The target is a VapC45 PIN-like domain-containing protein from Micrococcales.

Target sequence: MARGFAPVYFTDENALGLGKLLRRKGRDDVVYPGHESLPEVPLGTLDLDWMNVIGVRGYIVLTRDRRIRTRPAELLAYRENGIRSV

Starting binder: MSAEERENFDLILIALGQLKDAFDKYVALPSLLFVAKHILDMFAFLVDIAKELAGSSDDPEDKEKVKEFEKMLKEMQKRYKKAEKAVEELNKNQ

Modelled complex:
Amino acid sequence: MARGFAPVYFTDENALGLGKLLRRKGRDDVVYPGHESLPEVPLGTLDLDWMNVIGVRGYIVLTRDRRIRTRPAELLAYRENGIRSV
Amino acid sequence: MSAEERENFDLILIALGQLKDAFDKYVALPSLLFVAKHILDMFAFLVDIAKELAGSSDDPEDKEKVKEFEKMLKEMQKRYKKAEKAVEELNKNQ
Repeated sequence: MARGFAPVYFTDENALGLGKLLRRKGRDDVVYPGHESLPEVPLGTLDLDWMNVIGVRGYIVLTRDRRIRTRPAELLAYRENGIRSV
Repeated sequence: MSAEERENFDLILIALGQLKDAFDKYVALPSLLFVAKHILDMFAFLVDIAKELAGSSDDPEDKEKVKEFEKMLKEMQKRYKKAEKAVEELNKNQ
């Protein structure tokens, strides 16, 4: 479990419908603001705040807008033994 | 296509572009190939949904966009298989 991390996808609040669609289609590797598994990121969380949480966890970001979508996951996966906690 | 389906379709197309960009970075790095594989699987999953949604559209551009991403998927699959073989060759030398 700890070593064999499968990537998790995060849809931000502006792509919430996609995250919900993916879970409805049977994906359990997708999370989003307000989901029970992400109590640190309620709906309305500012970009800077969830970027910090999501970056530490190494999730792949899917967003309506931007260029930072996969950077945190890349950094975390690249530094597998030098990671910050969880 | 309903308004909700239109929203989801447009979001999927944006996500496909982001996943392609990420795939291109990860597939070139042997230590990150497992990430590229997961991205490829999600890309394929989204293409299937987009194809289903475009099937209920009366706008021919929607189907054309899906065809472009289907071509991208095939190219990504070929690149992944090549990268996977290269990693297997590296593992033989250990």

All structures and changes in binding described here are computed predictions, not measurements.

The starting binder is the first template, the design on which edits are made. The mutant with Ala22 to Tyr, Phe45 to Lys and Glu52 to Gln is predicted to bind about as well as the template. Tyr22 gains packing against target Ile60 and hydrogen bonds to the backbone of target Val61 and Arg69. Lys45 gives up the ring's packing on target Leu22, Lys25 and Arg27 for a backbone hydrogen bond, and Gln52 loses a salt bridge to target Lys25. Gains and losses may cancel, and the template stays.

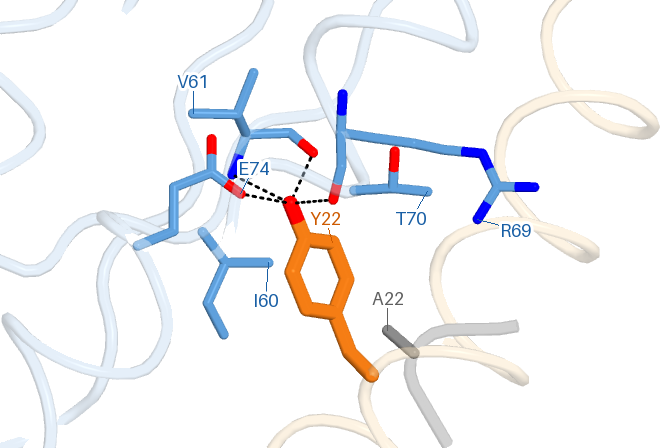
Ala22 to Tyr near target Ile60, Val61 and Arg69, with the old side chain gray, the new one orange and target residues blue. These views use one predicted model apiece and draw its polar contacts as dashes; a bond that most other predictions lack is treated as absent in the text.

With Glu4 to Ile, Asp21 to Asn and Phe45 to Ile, predicted engagement of the target is greatly reduced. Binder positions 4 and 21 have little contact before or after. Ile45 reaches only target Arg27, so losing the ring's contact with target Leu22 and Lys25 is the likeliest cost, though the other edits also remove two negative charges.

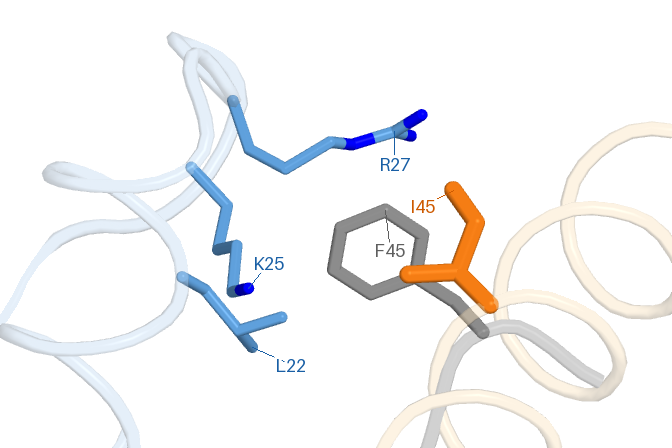
Phe45 to Ile, with target Leu22, Lys25 and Arg27.

The next mutant combines Leu11 to Gly, Phe34 to Tyr and Phe45 to Met, which hurts predicted binding. Leu11 on the binder's first helix lies against target Ala15, Leu18 and Arg64, a patch that glycine, lacking a side chain, can hardly fill. Met45 loses target Leu22, and Tyr34 only grazes the target. The binder shifts, its Ile12 meeting target Leu18 while its Asn8 leaves target Leu21.

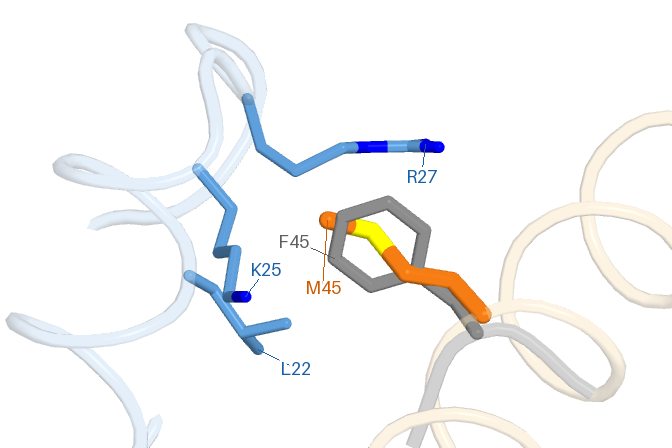
Phe45 to Met, with target Leu22, Lys25 and Arg27.

The binder with Leu11 to Asp, Ile14 to Ser and Gln18 to Asn is modelled as comparable to the template. Asp11 keeps only target Leu18, Ser14 lets go of target Arg64, and the shorter Asn18 trades a hydrogen bond to the backbone of target Thr63 for contact with target Val86. The binder settles differently, bringing its Ile12 onto target Leu18 and its Leu19 onto target Val86, which may offset the losses. These edits are not kept.

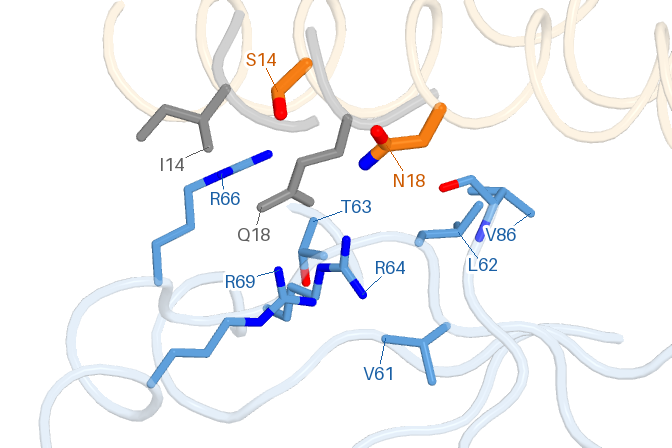
Gln18 to Asn and Ile14 to Ser, with target Thr63, Arg64 and Val86.

The mutant carrying Leu11 to Val, Leu46 to Ser and Glu52 to Tyr should bind more tightly than the template, according to the prediction. Val11 keeps all three of leucine's partners, and binder Ile12 now packs against target Leu18. Meanwhile Ser46 and binder Met42 draw away from target Leu22, and Tyr52 drops the salt bridge to target Lys25. A smaller residue at 11 may let the first helix seat better, but the contacts do not clearly explain the gain. This mutant becomes the template.

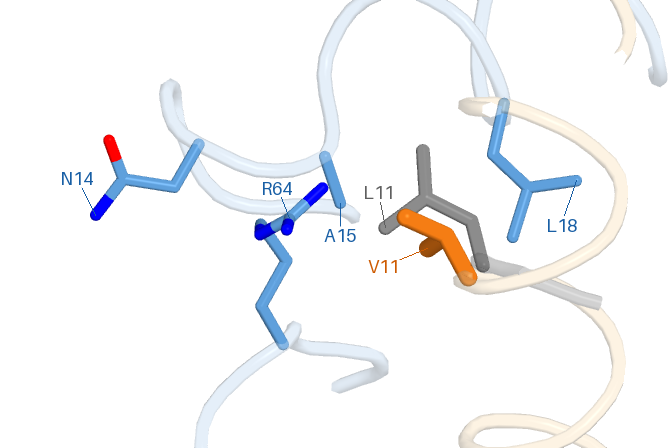
Leu11 to Val, with target Ala15, Leu18 and Arg64.

When Ile14 to Ser, Phe34 to Tyr and Ile49 to Leu go into this template, predicted affinity falls. Ile14 rests against target Arg64 and Arg66, whose long stems offer nonpolar surface, and serine scarcely reaches them. Tyr34 moves from target Ala2 to Gly4, while Leu49 retains target Leu21 and Lys25. The lost packing at 14 is a plausible cause, although Ser14 is tolerated in the earlier mutant that shifts position.

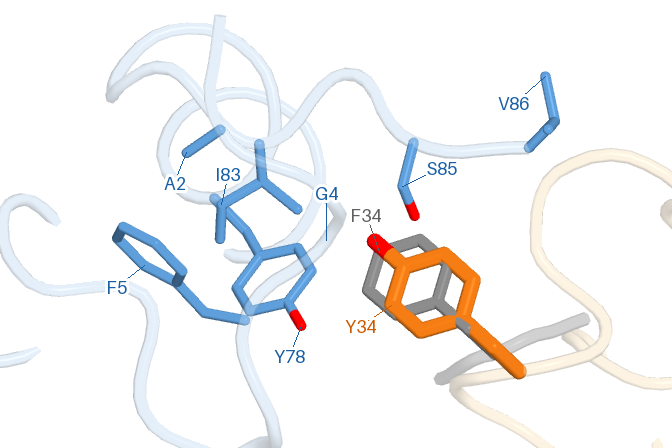
Phe34 to Tyr, with target Ala2, Gly4 and Phe5.

The mutant with Glu7 to Ala, Ile39 to Leu and Phe45 to Met is a much weaker predicted binder than the template. It has no reliable placement on the target, so its contacts cannot be read. Alanine cannot form Glu7's salt bridge with target Arg64, and the other edits reshape side chains that pack on target Ile60 and the Leu22 patch. Any of these could contribute.

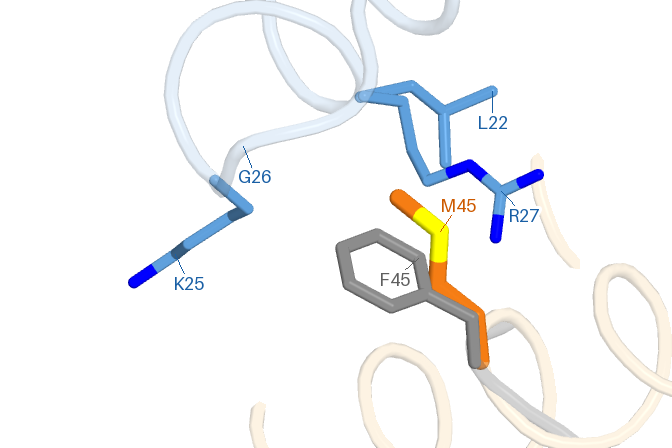
Phe45 to Met, overlaid on the template's pose, with target Leu22, Lys25 and Arg27.

For Glu7 to Asp, Gln18 to His and Leu19 to Arg, computed engagement is sharply reduced. The model finds no convincing complex. In the template, Gln18 hydrogen bonds to the backbone of target Thr63, and Leu19 sits against target Tyr9 and Leu62. Arginine would bring a charge into that nonpolar contact, and histidine may not reproduce glutamine's bonding geometry.

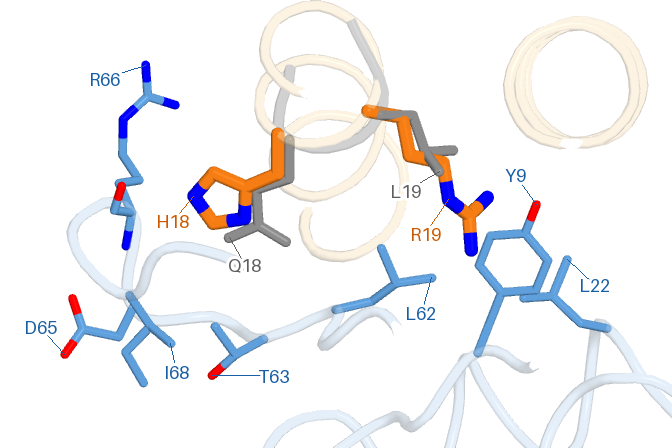
Gln18 to His and Leu19 to Arg, overlaid on the template's pose, with target Tyr9, Leu62 and Thr63.

Next come Glu7 to Asp, Val11 to Ser and Ile39 to Ala, which together hurt predicted binding badly. Asp7 preserves the salt bridge to target Arg64. Ser11 hydrogen bonds to that arginine but loses target Ala15, while Ala39 gains a backbone hydrogen bond to target Tyr9 but loses target Ile60. The new polar contacts apparently do not repay the missing hydrophobic packing.

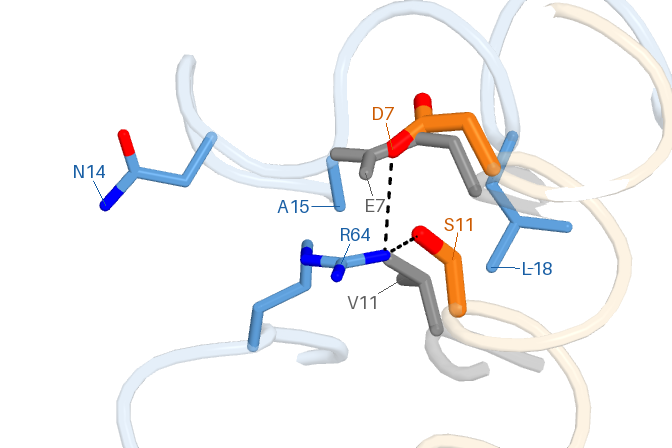
Val11 to Ser and Glu7 to Asp, with target Ala15, Leu18 and Arg64.

The binder with Glu7 to Asp, Leu32 to Arg and Phe34 to Tyr is a stronger predicted hit than the template. Asp7 still pairs with target Arg64, and position 32, in a binder loop, has no lasting contact either way. Tyr34 exchanges packing on target Ala2 for a hydrogen bond to the backbone of target Gly4. That bond may help, but Tyr34 and Asp7 each also occur in weaker mutants, so no edit earns the credit alone. All three pass into the new template.

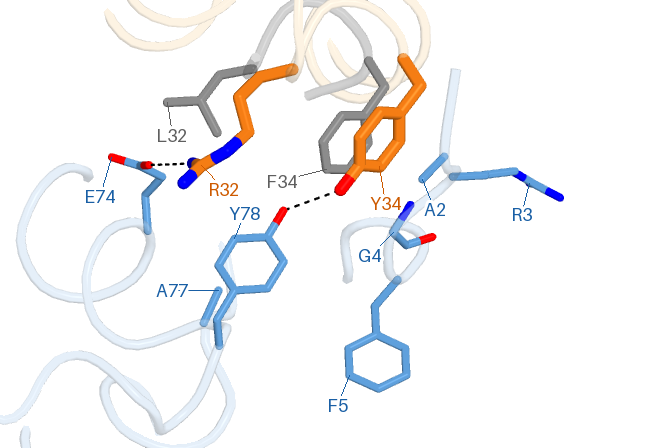
Phe34 to Tyr and Leu32 to Arg, with target Ala2, Arg3 and Gly4.

The mutant with His38 to Leu, Met42 to Tyr and Val87 to Thr is expected to bind far less tightly than the template. His38, on the second helix, packs on target Pro7 and Tyr9 and hydrogen bonds to target Tyr9 and Asp29. Leucine packs on target Ala6 and Pro7 but makes none of those bonds. Tyr42 adds target Leu22 and its own bond to Asp29, and position 87 stays clear of the interface. Losing the histidine's network probably outweighs these additions.

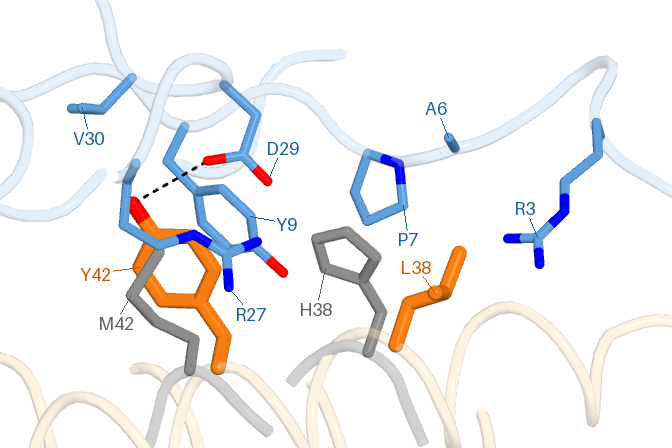
Met42 to Tyr and His38 to Leu, with target Pro7, Tyr9, Arg27 and Asp29.

Putting Tyr34 to Phe, Phe45 to Leu and Leu53 to Asp into the binder lowers predicted affinity. Without the hydroxyl, Phe34 loses the bond to target Gly4 and leans on target Ala2 and Phe5. Leu45 holds only target Arg27, although binder Met42 regains target Leu22. Asp53 gives up a faint contact with target Leu21. The result fits a useful role for both original side chains at 34 and 45, without separating them.

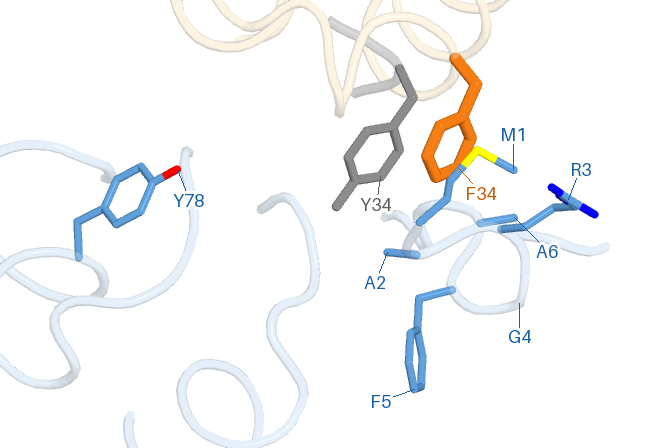
Tyr34 to Phe, with target Ala2, Gly4 and Phe5.

The mutant with Asn8 to Phe, Tyr26 to Trp and Ser46 to Lys is predicted to be a far weaker binder than the template. No dependable bound structure emerges. Asn8 normally hydrogen bonds to the backbone of target Leu18 and touches target Leu21, and phenylalanine would replace that bond with bulk. Lys46 would put a charge near target Leu22, while binder position 26 has no steady contact to lose.

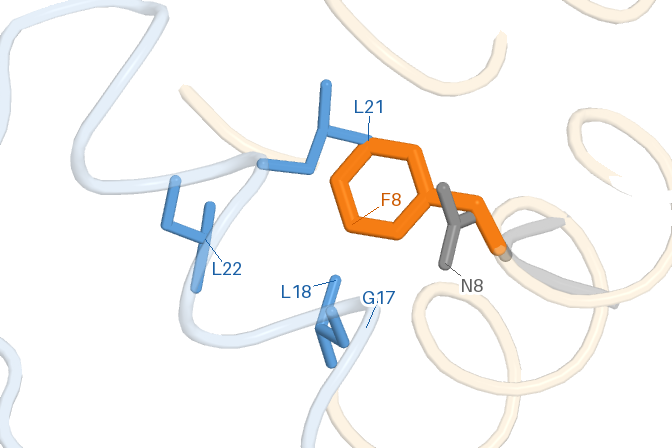
Asn8 to Phe, overlaid on the template's pose, with target Gly17, Leu18 and Leu21.

With Ile12 to Ala, Lys25 to Gln and Ile49 to Leu, modelled engagement is comparable to the template's. Ala12 loosens the contact with target Leu18, while Leu49 adds target Leu22 to its packing on target Leu21 and Lys25. Binder position 25 loses only a marginal contact with target Glu74. These small changes seem to balance, and the template is retained.

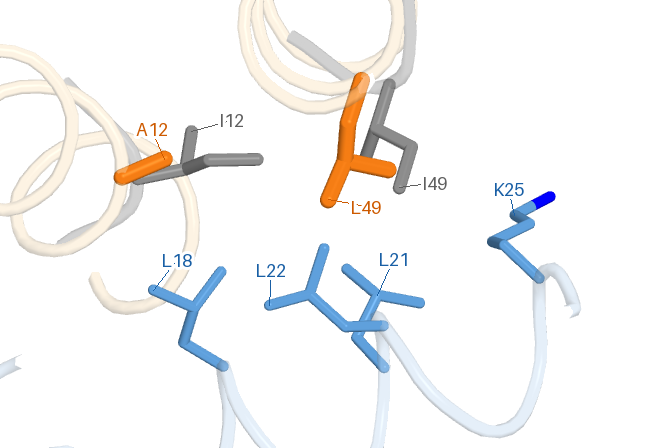
Ile49 to Leu and Ile12 to Ala, with target Leu18, Leu21, Leu22 and Lys25.

The following mutant has Gln18 to Arg, Tyr26 to Arg and His38 to Asp, a combination that harms predicted binding. Arg18 keeps the bond to target Thr63 but sits close to target Arg69. Asp38 gains salt bridges to target Arg3 and Arg27, yet now faces target Asp29, formerly a hydrogen bond partner, with the same charge. Arg26 stays off the target. The two repulsions may cost more than the salt bridges return.

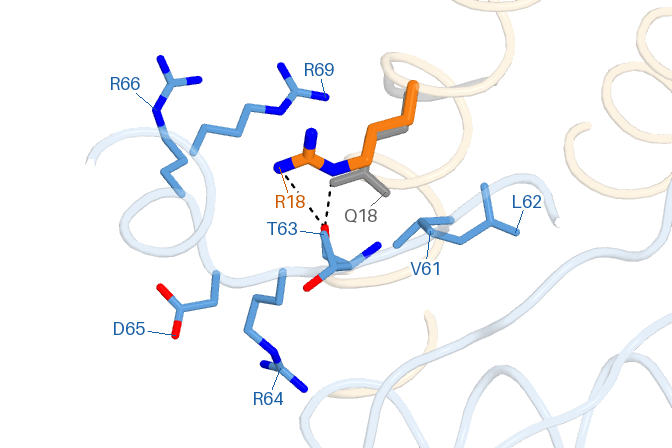
Gln18 to Arg, with target Leu62, Thr63 and Arg69.

The binder with Asp7 to Ile, Val11 to Pro and Leu53 to Gln is a much weaker hit in the prediction. Its position on the target is unresolved. Isoleucine cannot pair with the charge of target Arg64, and proline is likely to distort the first helix where it meets target Ala15 and Leu18. Position 53 has only a slight contact at stake.

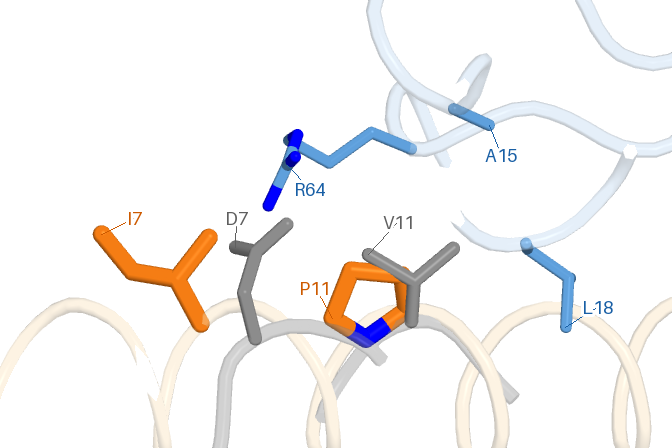
Val11 to Pro and Asp7 to Ile, overlaid on the template's pose, with target Ala15, Leu18 and Arg64.

The mutant with Ile12 to Leu, Ala22 to Trp and Val35 to Leu is expected to bind about as well as the template. Leu12 maintains contact with target Leu18, Trp22 reaches target Ile60, and Leu35 packs more fully against target Pro7. The contacts do not explain why this extra packing brings no gain, and the edits are not carried forward.

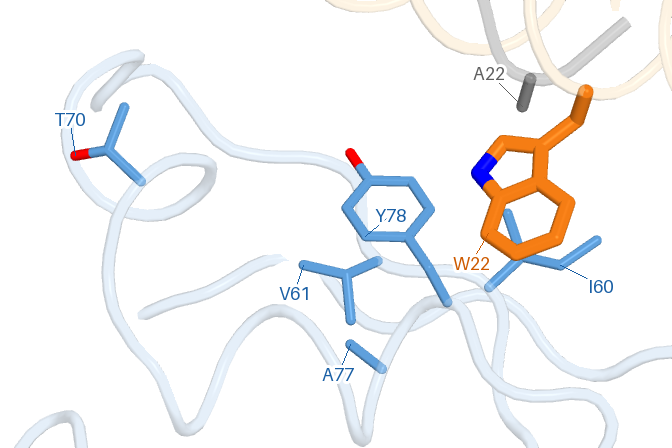
Ala22 to Trp, with target Ile60 and Val61.

When Leu19 to Trp, Arg32 to Tyr and Phe45 to Ile enter the binder, predicted affinity drops steeply. The model cannot place this mutant with confidence. Tryptophan may be too large for Leu19's place against target Tyr9 and Leu62, and Ile45 lost two of the ring's three partners in an earlier mutant. Position 32 makes no steady contact in the template.

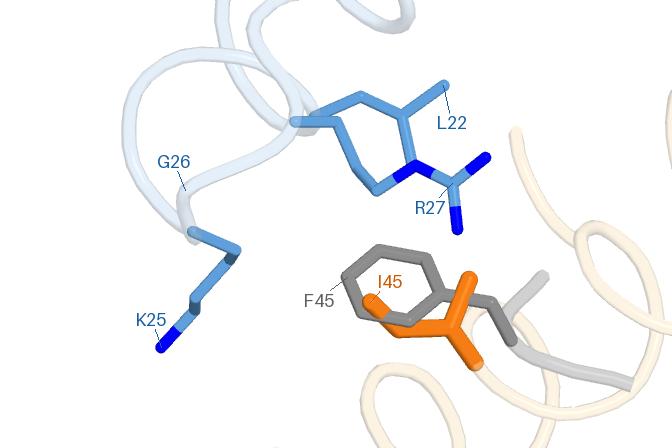
Phe45 to Ile, with target Leu22, Lys25 and Arg27.

The best design is the last template, which differs from the start by Glu7 to Asp, Leu11 to Val, Leu32 to Arg, Phe34 to Tyr, Leu46 to Ser and Glu52 to Tyr. It is predicted to bind better than the starting binder, with a confidently modelled interface.

Final binder: MSAEERDNFDVILIALGQLKDAFDKYVALPSRLYVAKHILDMFAFSVDIAKYLAGSSDDPEDKEKVKEFEKMLKEMQKRYKKAEKAVEELNKNQ

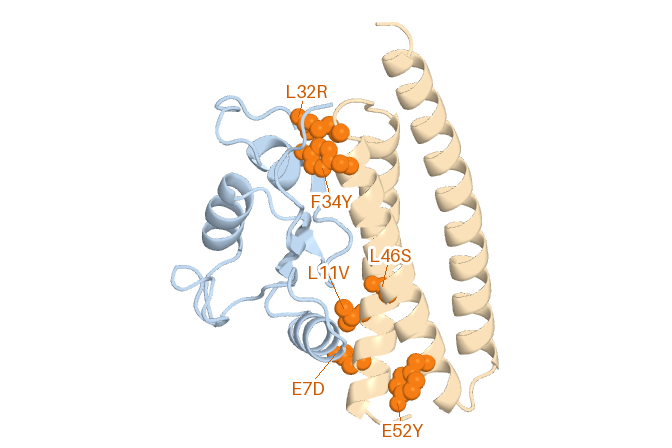
The final complex, with the target pale blue, the binder pale orange and side chains that differ from the start as orange spheres.

The predictions favor two helices that combine well-fitted nonpolar packing with a few specific polar contacts, though every mutant carries three edits and single-position preferences remain inferences. On the binder's first helix, they favor an acid at 7 for target Arg64, asparagine at 8 for the backbone of target Leu18, and a compact hydrophobic residue at 11 for target Ala15 and Leu18. Isoleucine at 14 covers the stems of target Arg64 and Arg66, glutamine at 18 bonds to target Thr63, and leucine at 19 fits target Tyr9 and Leu62.

On the second helix, they favor tyrosine at 34 for target Gly4, histidine at 38 for target Tyr9 and Asp29, isoleucine at 39 for target Ile60, and methionine at 42 for target Tyr9 and Arg27. Phenylalanine at 45 spans target Leu22, Lys25 and Arg27, with isoleucine or leucine at 49 alongside. Binder positions 12, 22 and 35 appear more permissive.

The predictions argue against aliphatic replacements for binder Phe45, removal of the acid at 7, glycine or proline at 11, and large rings at 8 or 19. They also disfavor charging position 19 and placing like charges beside target Arg69 or Asp29.